Fitting a nanobody to methionine sulfoxide reductase

How does a binder hold a surface where greasy side chains lie among charges and exposed backbone? It must cover the hydrocarbon without stranding the polar groups. That was the problem posed by this site, mostly strands and loops, on peptide methionine sulfoxide reductase from Arenibacter. Every structure and outcome here was computed, and none was measured.

The target sequence: MEAFLKKLQLLPVGYTRVIFNHKVYGLTRSNFNKGKSFKVYAQELGGNNFISFNYYTIHGKGALKPCEMPLQKVTYFIENIIIQGTVL

The starting nanobody: QVQLQESGGGLVQAGGSLRLSCAASGSTSRIIAMDWDRQAPGKQRELVATIESGGTTYYADSVKGRFTISRDNAKNTVYLQMNSLKPEDTAVYYCNALVILTRIFSTEYWGQGTQVTVSS

Computed backbone of the complex, before any changes:
Amino acid sequence: MEAFLKKLQLLPVGYTRVIFNHKVYGLTRSNFNKGKSFKVYAQELGGNNFISFNYYTIHGKGALKPCEMPLQKVTYFIENIIIQGTVL
Amino acid sequence: QVQLQESGGGLVQAGGSLRLSCAASGSTSRIIAMDWDRQAPGKQRELVATIESGGTTYYADSVKGRFTISRDNAKNTVYLQMNSLKPEDTAVYYCNALVILTRIFSTEYWGQGTQVTVSS
């Protein structure tokens, strides 16, 4: 869960492209609940795979809620994406 | 570092065709995908087509069946064949390369863009 959260913090709000298992995904992060919660949706470009989940913060505690898919599918995807960024 | 140079834009009548080219130079071995995006005046930039290094392609619904993305690996060049052009296709077209930097990070490189104008 800590590796998952560290990766989530690197995702920008809005649209970005990420790489998972040598495939490009279009990924969108949308904030709601005054920025305390967000939705992530990622669709494989040129394929049918996708990832969908919400992340809620309630009384300082986070809850990961996959959208009709296994929890492990979501966590494995997020932990293993290549995210756009800068190397120091 | 990757440099991208687009060419092939211009003025064309509706129903006509154009072929855009994007030549990549520099450190091209880690390019995982190349895209064509477009931006019309007053609108957000949108993805038009993608070709991955493995050959898989993707098209926006608005261009499916009319546009074809292709790649010449020997020339490090990606093409966008645009057929049955409509006035709605008028935009600046940008080439983009998605490049893997590390096991964790990637980055994008953009060309300067080429204008496509479709008259009715």

Numbering runs sequentially along each chain, without an antibody scheme. The nanobody's CDR3 ran along target I83 to G85, backbone to backbone, while CDR1 and CDR2 reached target R17, I19, V24 and L45. Each mutant carried swaps in the binder and was compared with the template, the best design up to that point.

The first mutant was I104→P, in CDR3, where isoleucine touched target K7 and shared a backbone hydrogen bond with target I83. The verdict was a far weaker predicted binder. No reliable pose emerged, plausibly because proline lacks an amide hydrogen and disrupts strand pairing.

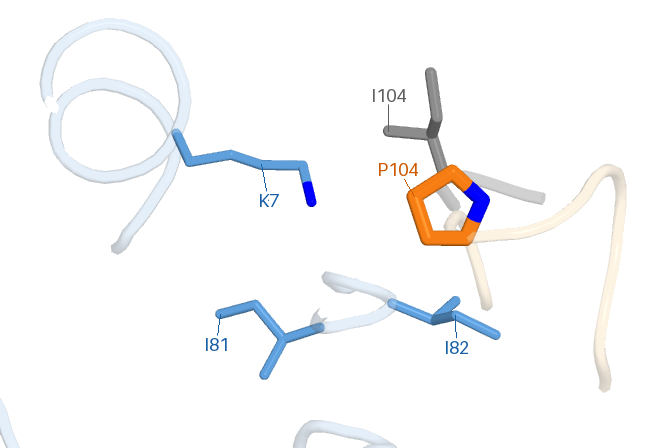
I104→P overlaid on the earlier pose near target K7, I81 and I82, with the old side chain gray, the new one orange and target residues blue. Only one of the repeated predictions is pictured each time, with dashes for its possible hydrogen bonds; only those that persist from model to model count as bonds in the text.

I32→V/L101→V/T102→E changed a CDR1 contact with target I19 and the CDR3 contacts with target V87. It greatly impaired predicted binding. The model found no convincing complex; shorter side chains and a charge beside valine could each have contributed.

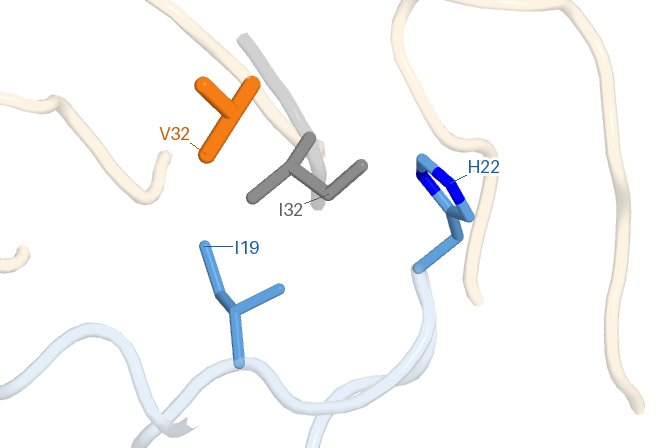
I32→V beside target I19 and H22.

S106→T altered a CDR3 residue whose backbone bonded to target I83 and G85. With it, the binder was expected to bind far less tightly. Its placement became uncertain, perhaps because the extra methyl crowded the paired backbones.

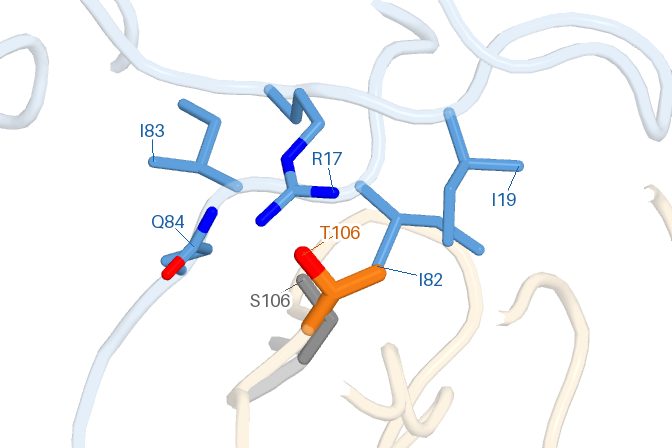
S106→T overlaid on the earlier pose near target I82, I83 and Q84.

In R103→K/F105→D, the arginine had only grazed target I82, while the phenylalanine lay against target L10, G85 and V87. The prediction was a much poorer binder. No trustworthy pose remained. I suspect the carboxylate in a greasy patch, although the swaps were not separated.

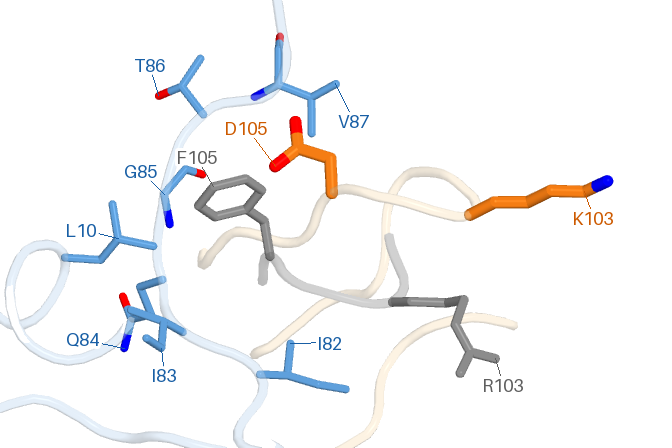
R103→K/F105→D overlaid on the earlier pose near target L10, I82, G85 and V87.

E52→Y/L98→I replaced a CDR2 glutamate bonded to the target's V24 backbone and a CDR3 leucine touching target I19, V24 and Q84. This pair improved predicted binding and became the template. Tyrosine lay against target K23, V24 and L45, bonding to the V24 and L45 backbones, while isoleucine met target R17 and V24. Binder D37 also gained a salt bridge to target R17. Broader coverage may have helped, but neither swap could claim sole credit.

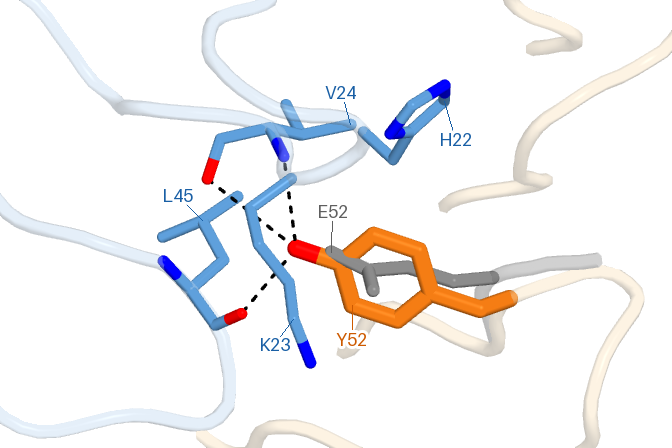
E52→Y beside target H22, K23, V24 and L45.

I100→N/L101→H changed CDR3 residues resting on target I19 and I82, and on target V87, respectively. The binder was expected to hold far less tightly. It had no dependable pose, suggesting that polar groups covered this hydrocarbon poorly.

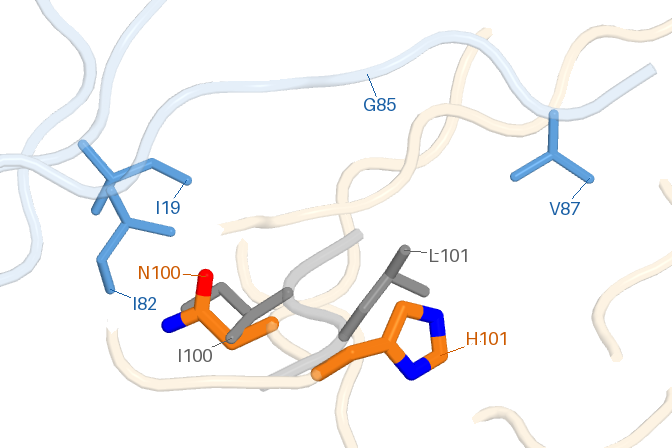
I100→N/L101→H near target I19, I82 and V87.

Y52→F/I104→D/S106→A changed the tyrosine bonded to target V24 and L45, along with the residues paired with target I83 and G85. The verdict was a weaker predicted binder. The pose shifted, and phenylalanine, lacking the hydroxyl, moved to target I19, H22 and K23. Aspartate formed a salt bridge with target K7, but binder I98 and I100 lost target V24 and I19, respectively. Those losses may have outweighed the new charge pair.

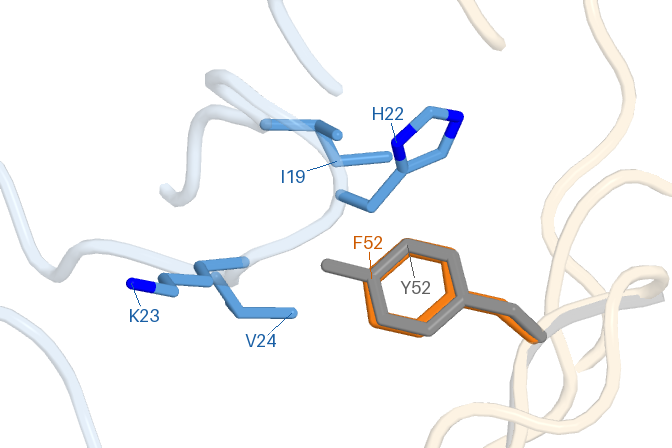
Y52→F near target I19, H22, K23 and V24, with the old binder laid onto the new pose.

I32→F, made alone, enlarged the CDR1 residue touching target I19. It strengthened predicted binding and was carried forward. The ring kept that contact and added target H22 and V24, probably filling space that isoleucine could not reach.

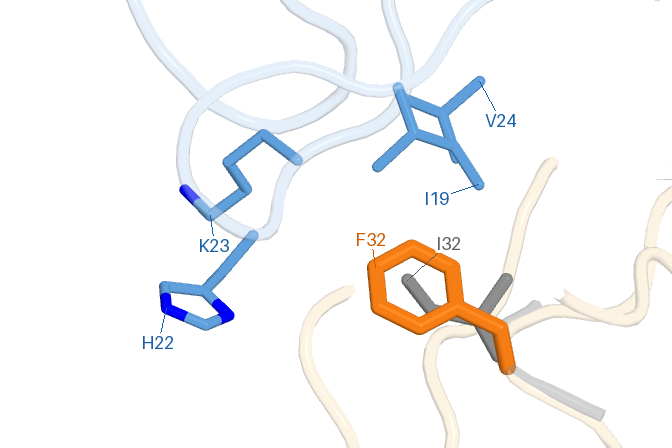
I32→F among target I19, H22, K23 and V24.

D35→S/Y52→T/S53→R replaced an aspartate salt-bridged to target R17, the tyrosine against target K23, V24 and L45, and a serine with no lasting contact. This mutant was expected to bind more tightly, and became the template. Its new side chains hardly engaged the target. However, binder F32 gained target K23, binder L47 gained target R17, and binder T56 regained target G46. Smaller residues may have let their neighbours settle closer.

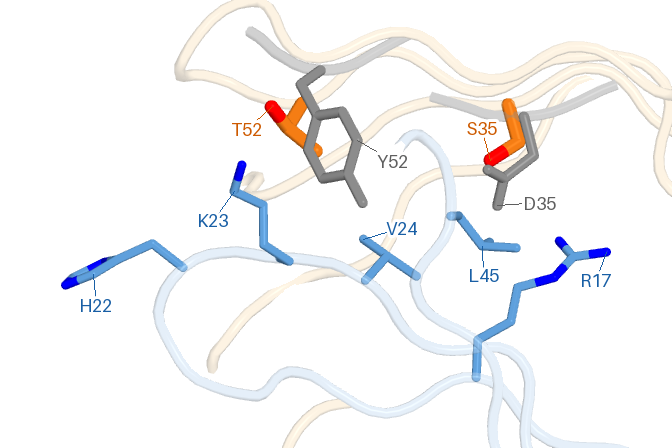
D35→S/Y52→T near target R17, K23, V24 and L45.

F32→T/S106→T changed the ring spanning target I19, H22, K23 and V24, and the serine paired with target I83 and G85. The prediction was a far weaker binder. T32 kept only target I19. T106 preserved the pairing and added contacts with target I82 and Q84, but binder I98 and I100 lost target V24 and I19. Both swaps may have loosened the hydrophobic fit.

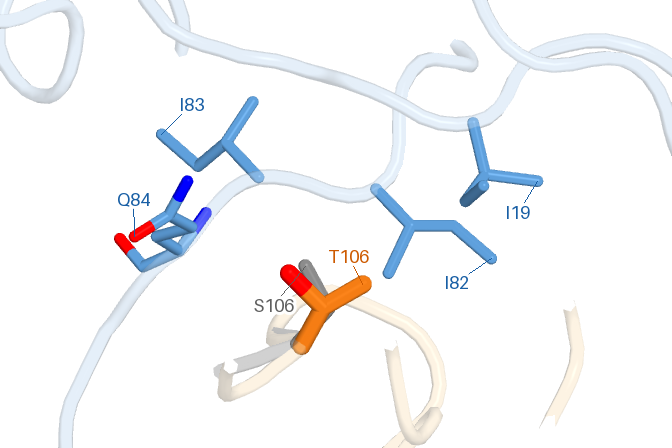
S106→T beside target I19, I82, I83 and Q84.

S35→R/R103→G involved residues that merely brushed target R17 and I82, respectively. It sharply reduced predicted binding. No credible complex formed; arginine facing arginine could repel, and glycine could slacken CDR3.

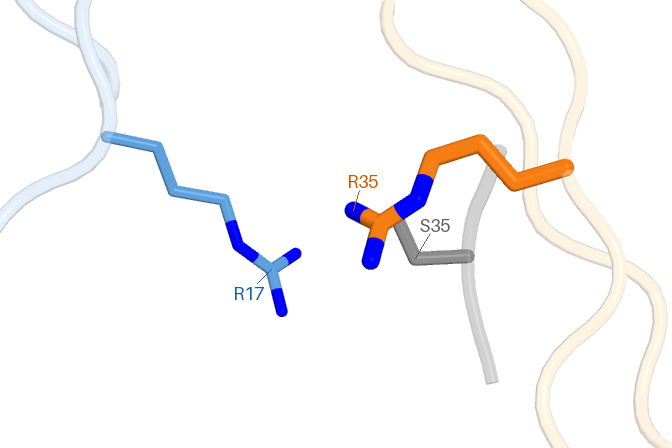
S35→R beside target R17.

F32→N/I98→L/S106→A changed the same ring and serine, plus the isoleucine touching target R17, I19 and V24. Binding was expected to be much looser. Leucine and alanine preserved their predecessors' contacts, but asparagine reached only target I19, making the missing ring a likely contributor.

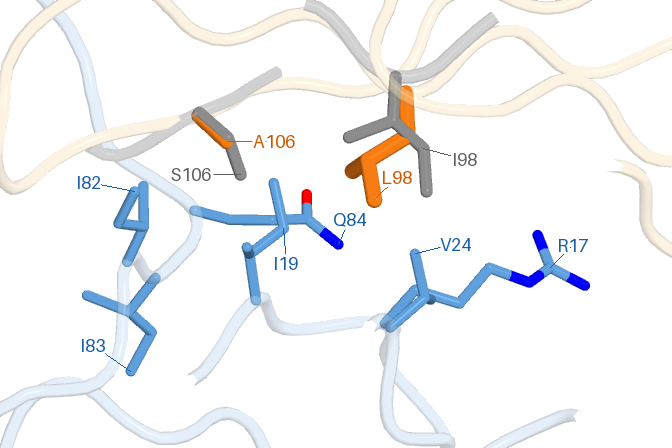
I98→L/S106→A near target R17, I19, V24 and I83.

F32→Y/S106→D added a hydroxyl to the ring by target H22 and a charge beside target I83. The verdict was a far poorer predicted binder. No pose was reliable, and either polar group might have been costly to bury.

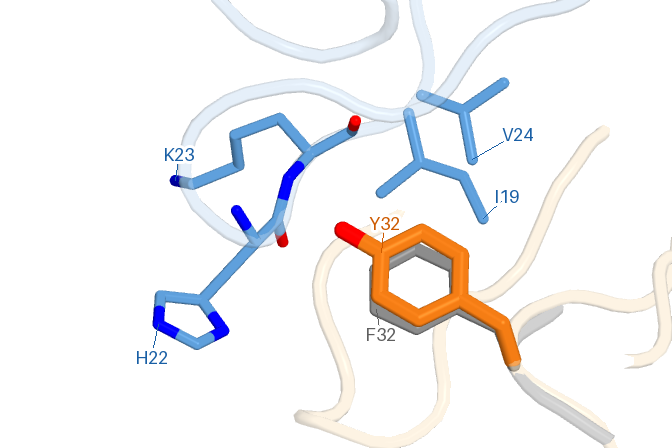
F32→Y overlaid on the earlier pose near target I19, H22, K23 and V24.

T52→W/F105→N replaced a threonine skimming target V24 and the ring against target L10, I83 and G85. It severely weakened predicted binding. The model could not place it with confidence. Lost hydrophobic cover at 105 would echo the aspartate mutant, though tryptophan might also have been too bulky.

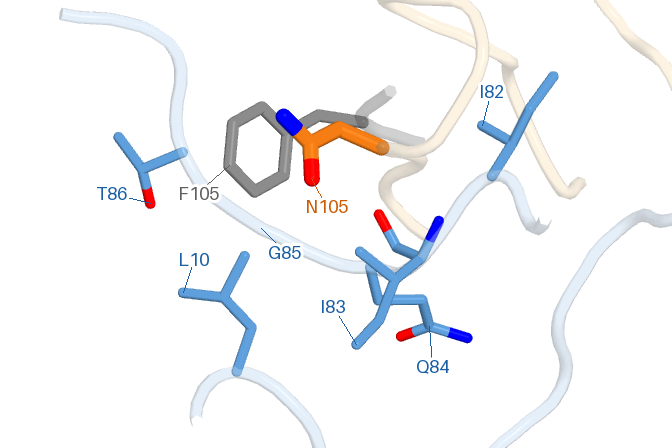
F105→N overlaid on the earlier pose near target L10, I83 and G85.

S106→A, on its own, removed the hydroxyl from the residue paired with target I83 and G85. The binder was expected to bind less tightly. The pairing survived and binder E108 gained a backbone bond to target Q84, but binder L101 and T102 lost target V87. Serine may have helped shape the loop, though the contacts did not show how.

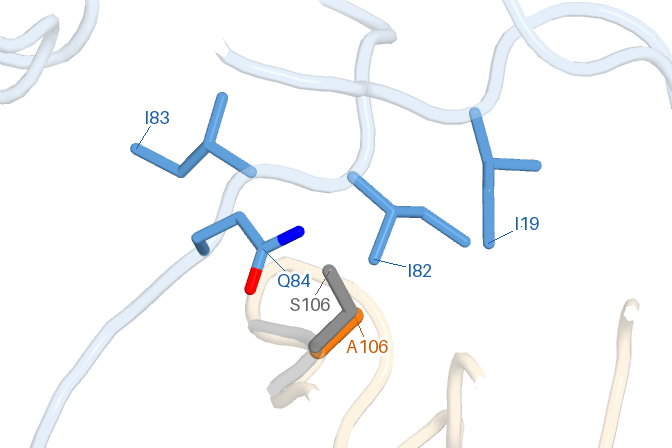
S106→A beside target I19, I82, I83 and Q84.

T57→I/I98→L changed a CDR2 threonine grazing target G46 and the isoleucine against target R17, I19 and V24. The prediction was a better binder, and it became the template. I57 still only grazed the target, while the restored leucine traded target R17 for Q84. These contacts did not clearly explain the gain.

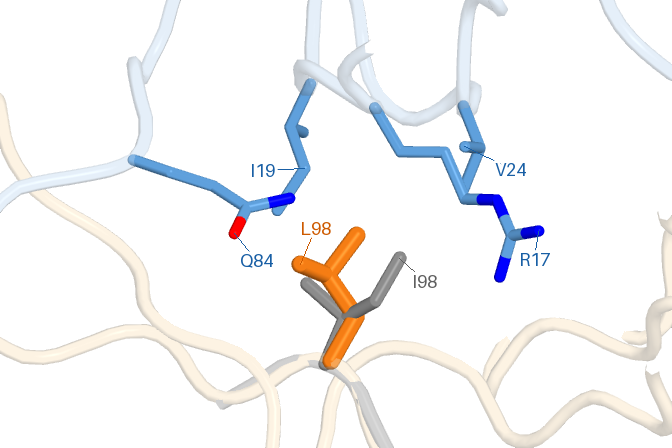
I98→L among target R17, I19, V24 and Q84.

F32→W/Y58→W/E108→H changed the CDR1 ring spanning target I19 to V24, a CDR2 tyrosine on target L45, and a CDR3 glutamate bonded to target R17 and Q84. It greatly impaired predicted binding. W58 added target G46, but W32 lost target K23 and V24, and histidine gave up the salt bridge. Poorer ring fit and the missing charge were both plausible causes.

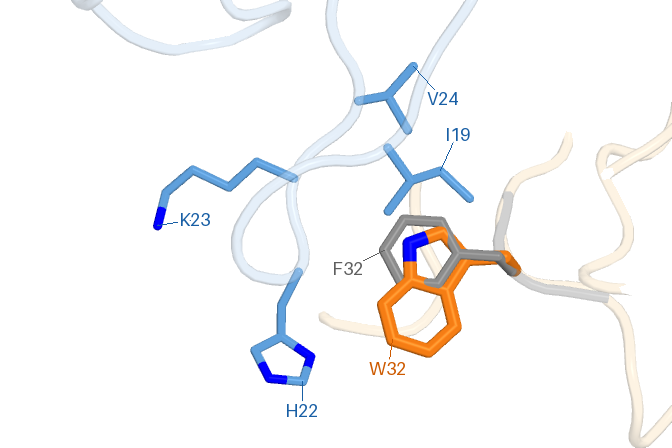
F32→W beside target I19, H22, K23 and V24.

The best design therefore carried I32→F/D35→S/E52→T/S53→R/T57→I. It had a confidently modelled interface and was predicted to bind far better than the start.

Its sequence: QVQLQESGGGLVQAGGSLRLSCAASGSTSRIFAMSWDRQAPGKQRELVATITRGGTIYYADSVKGRFTISRDNAKNTVYLQMNSLKPEDTAVYYCNALVILTRIFSTEYWGQGTQVTVSS

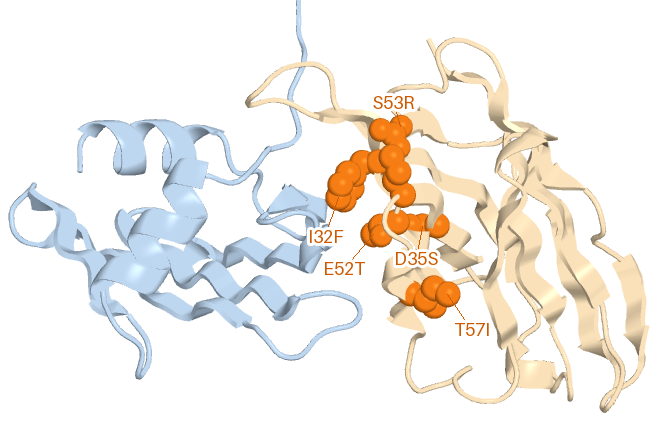
The final complex, with the target pale blue, the binder pale orange and side chains that differ from the start as orange spheres.

So what did this target want? The predictions favored phenylalanine at binder position 32, covering target I19, H22, K23 and V24; every alternative there belonged to a weaker design. They favored an undisturbed CDR3 pairing with target I83 and G85, with I104 and S106 retained. Around it, hydrophobic L98, I100, L101 and F105 covered target V24, I19, I82, V87 and L10, while acidic D37 and E108 met target R17. Small side chains served well at binder positions 35 and 52.

The predictions argued against proline at 104 and against trading serine 106 for alanine or threonine. With less certainty, since those swaps came in groups, they also disfavored polar residues at 100, 101 and 105, arginine at 35, and losing the acid at 108.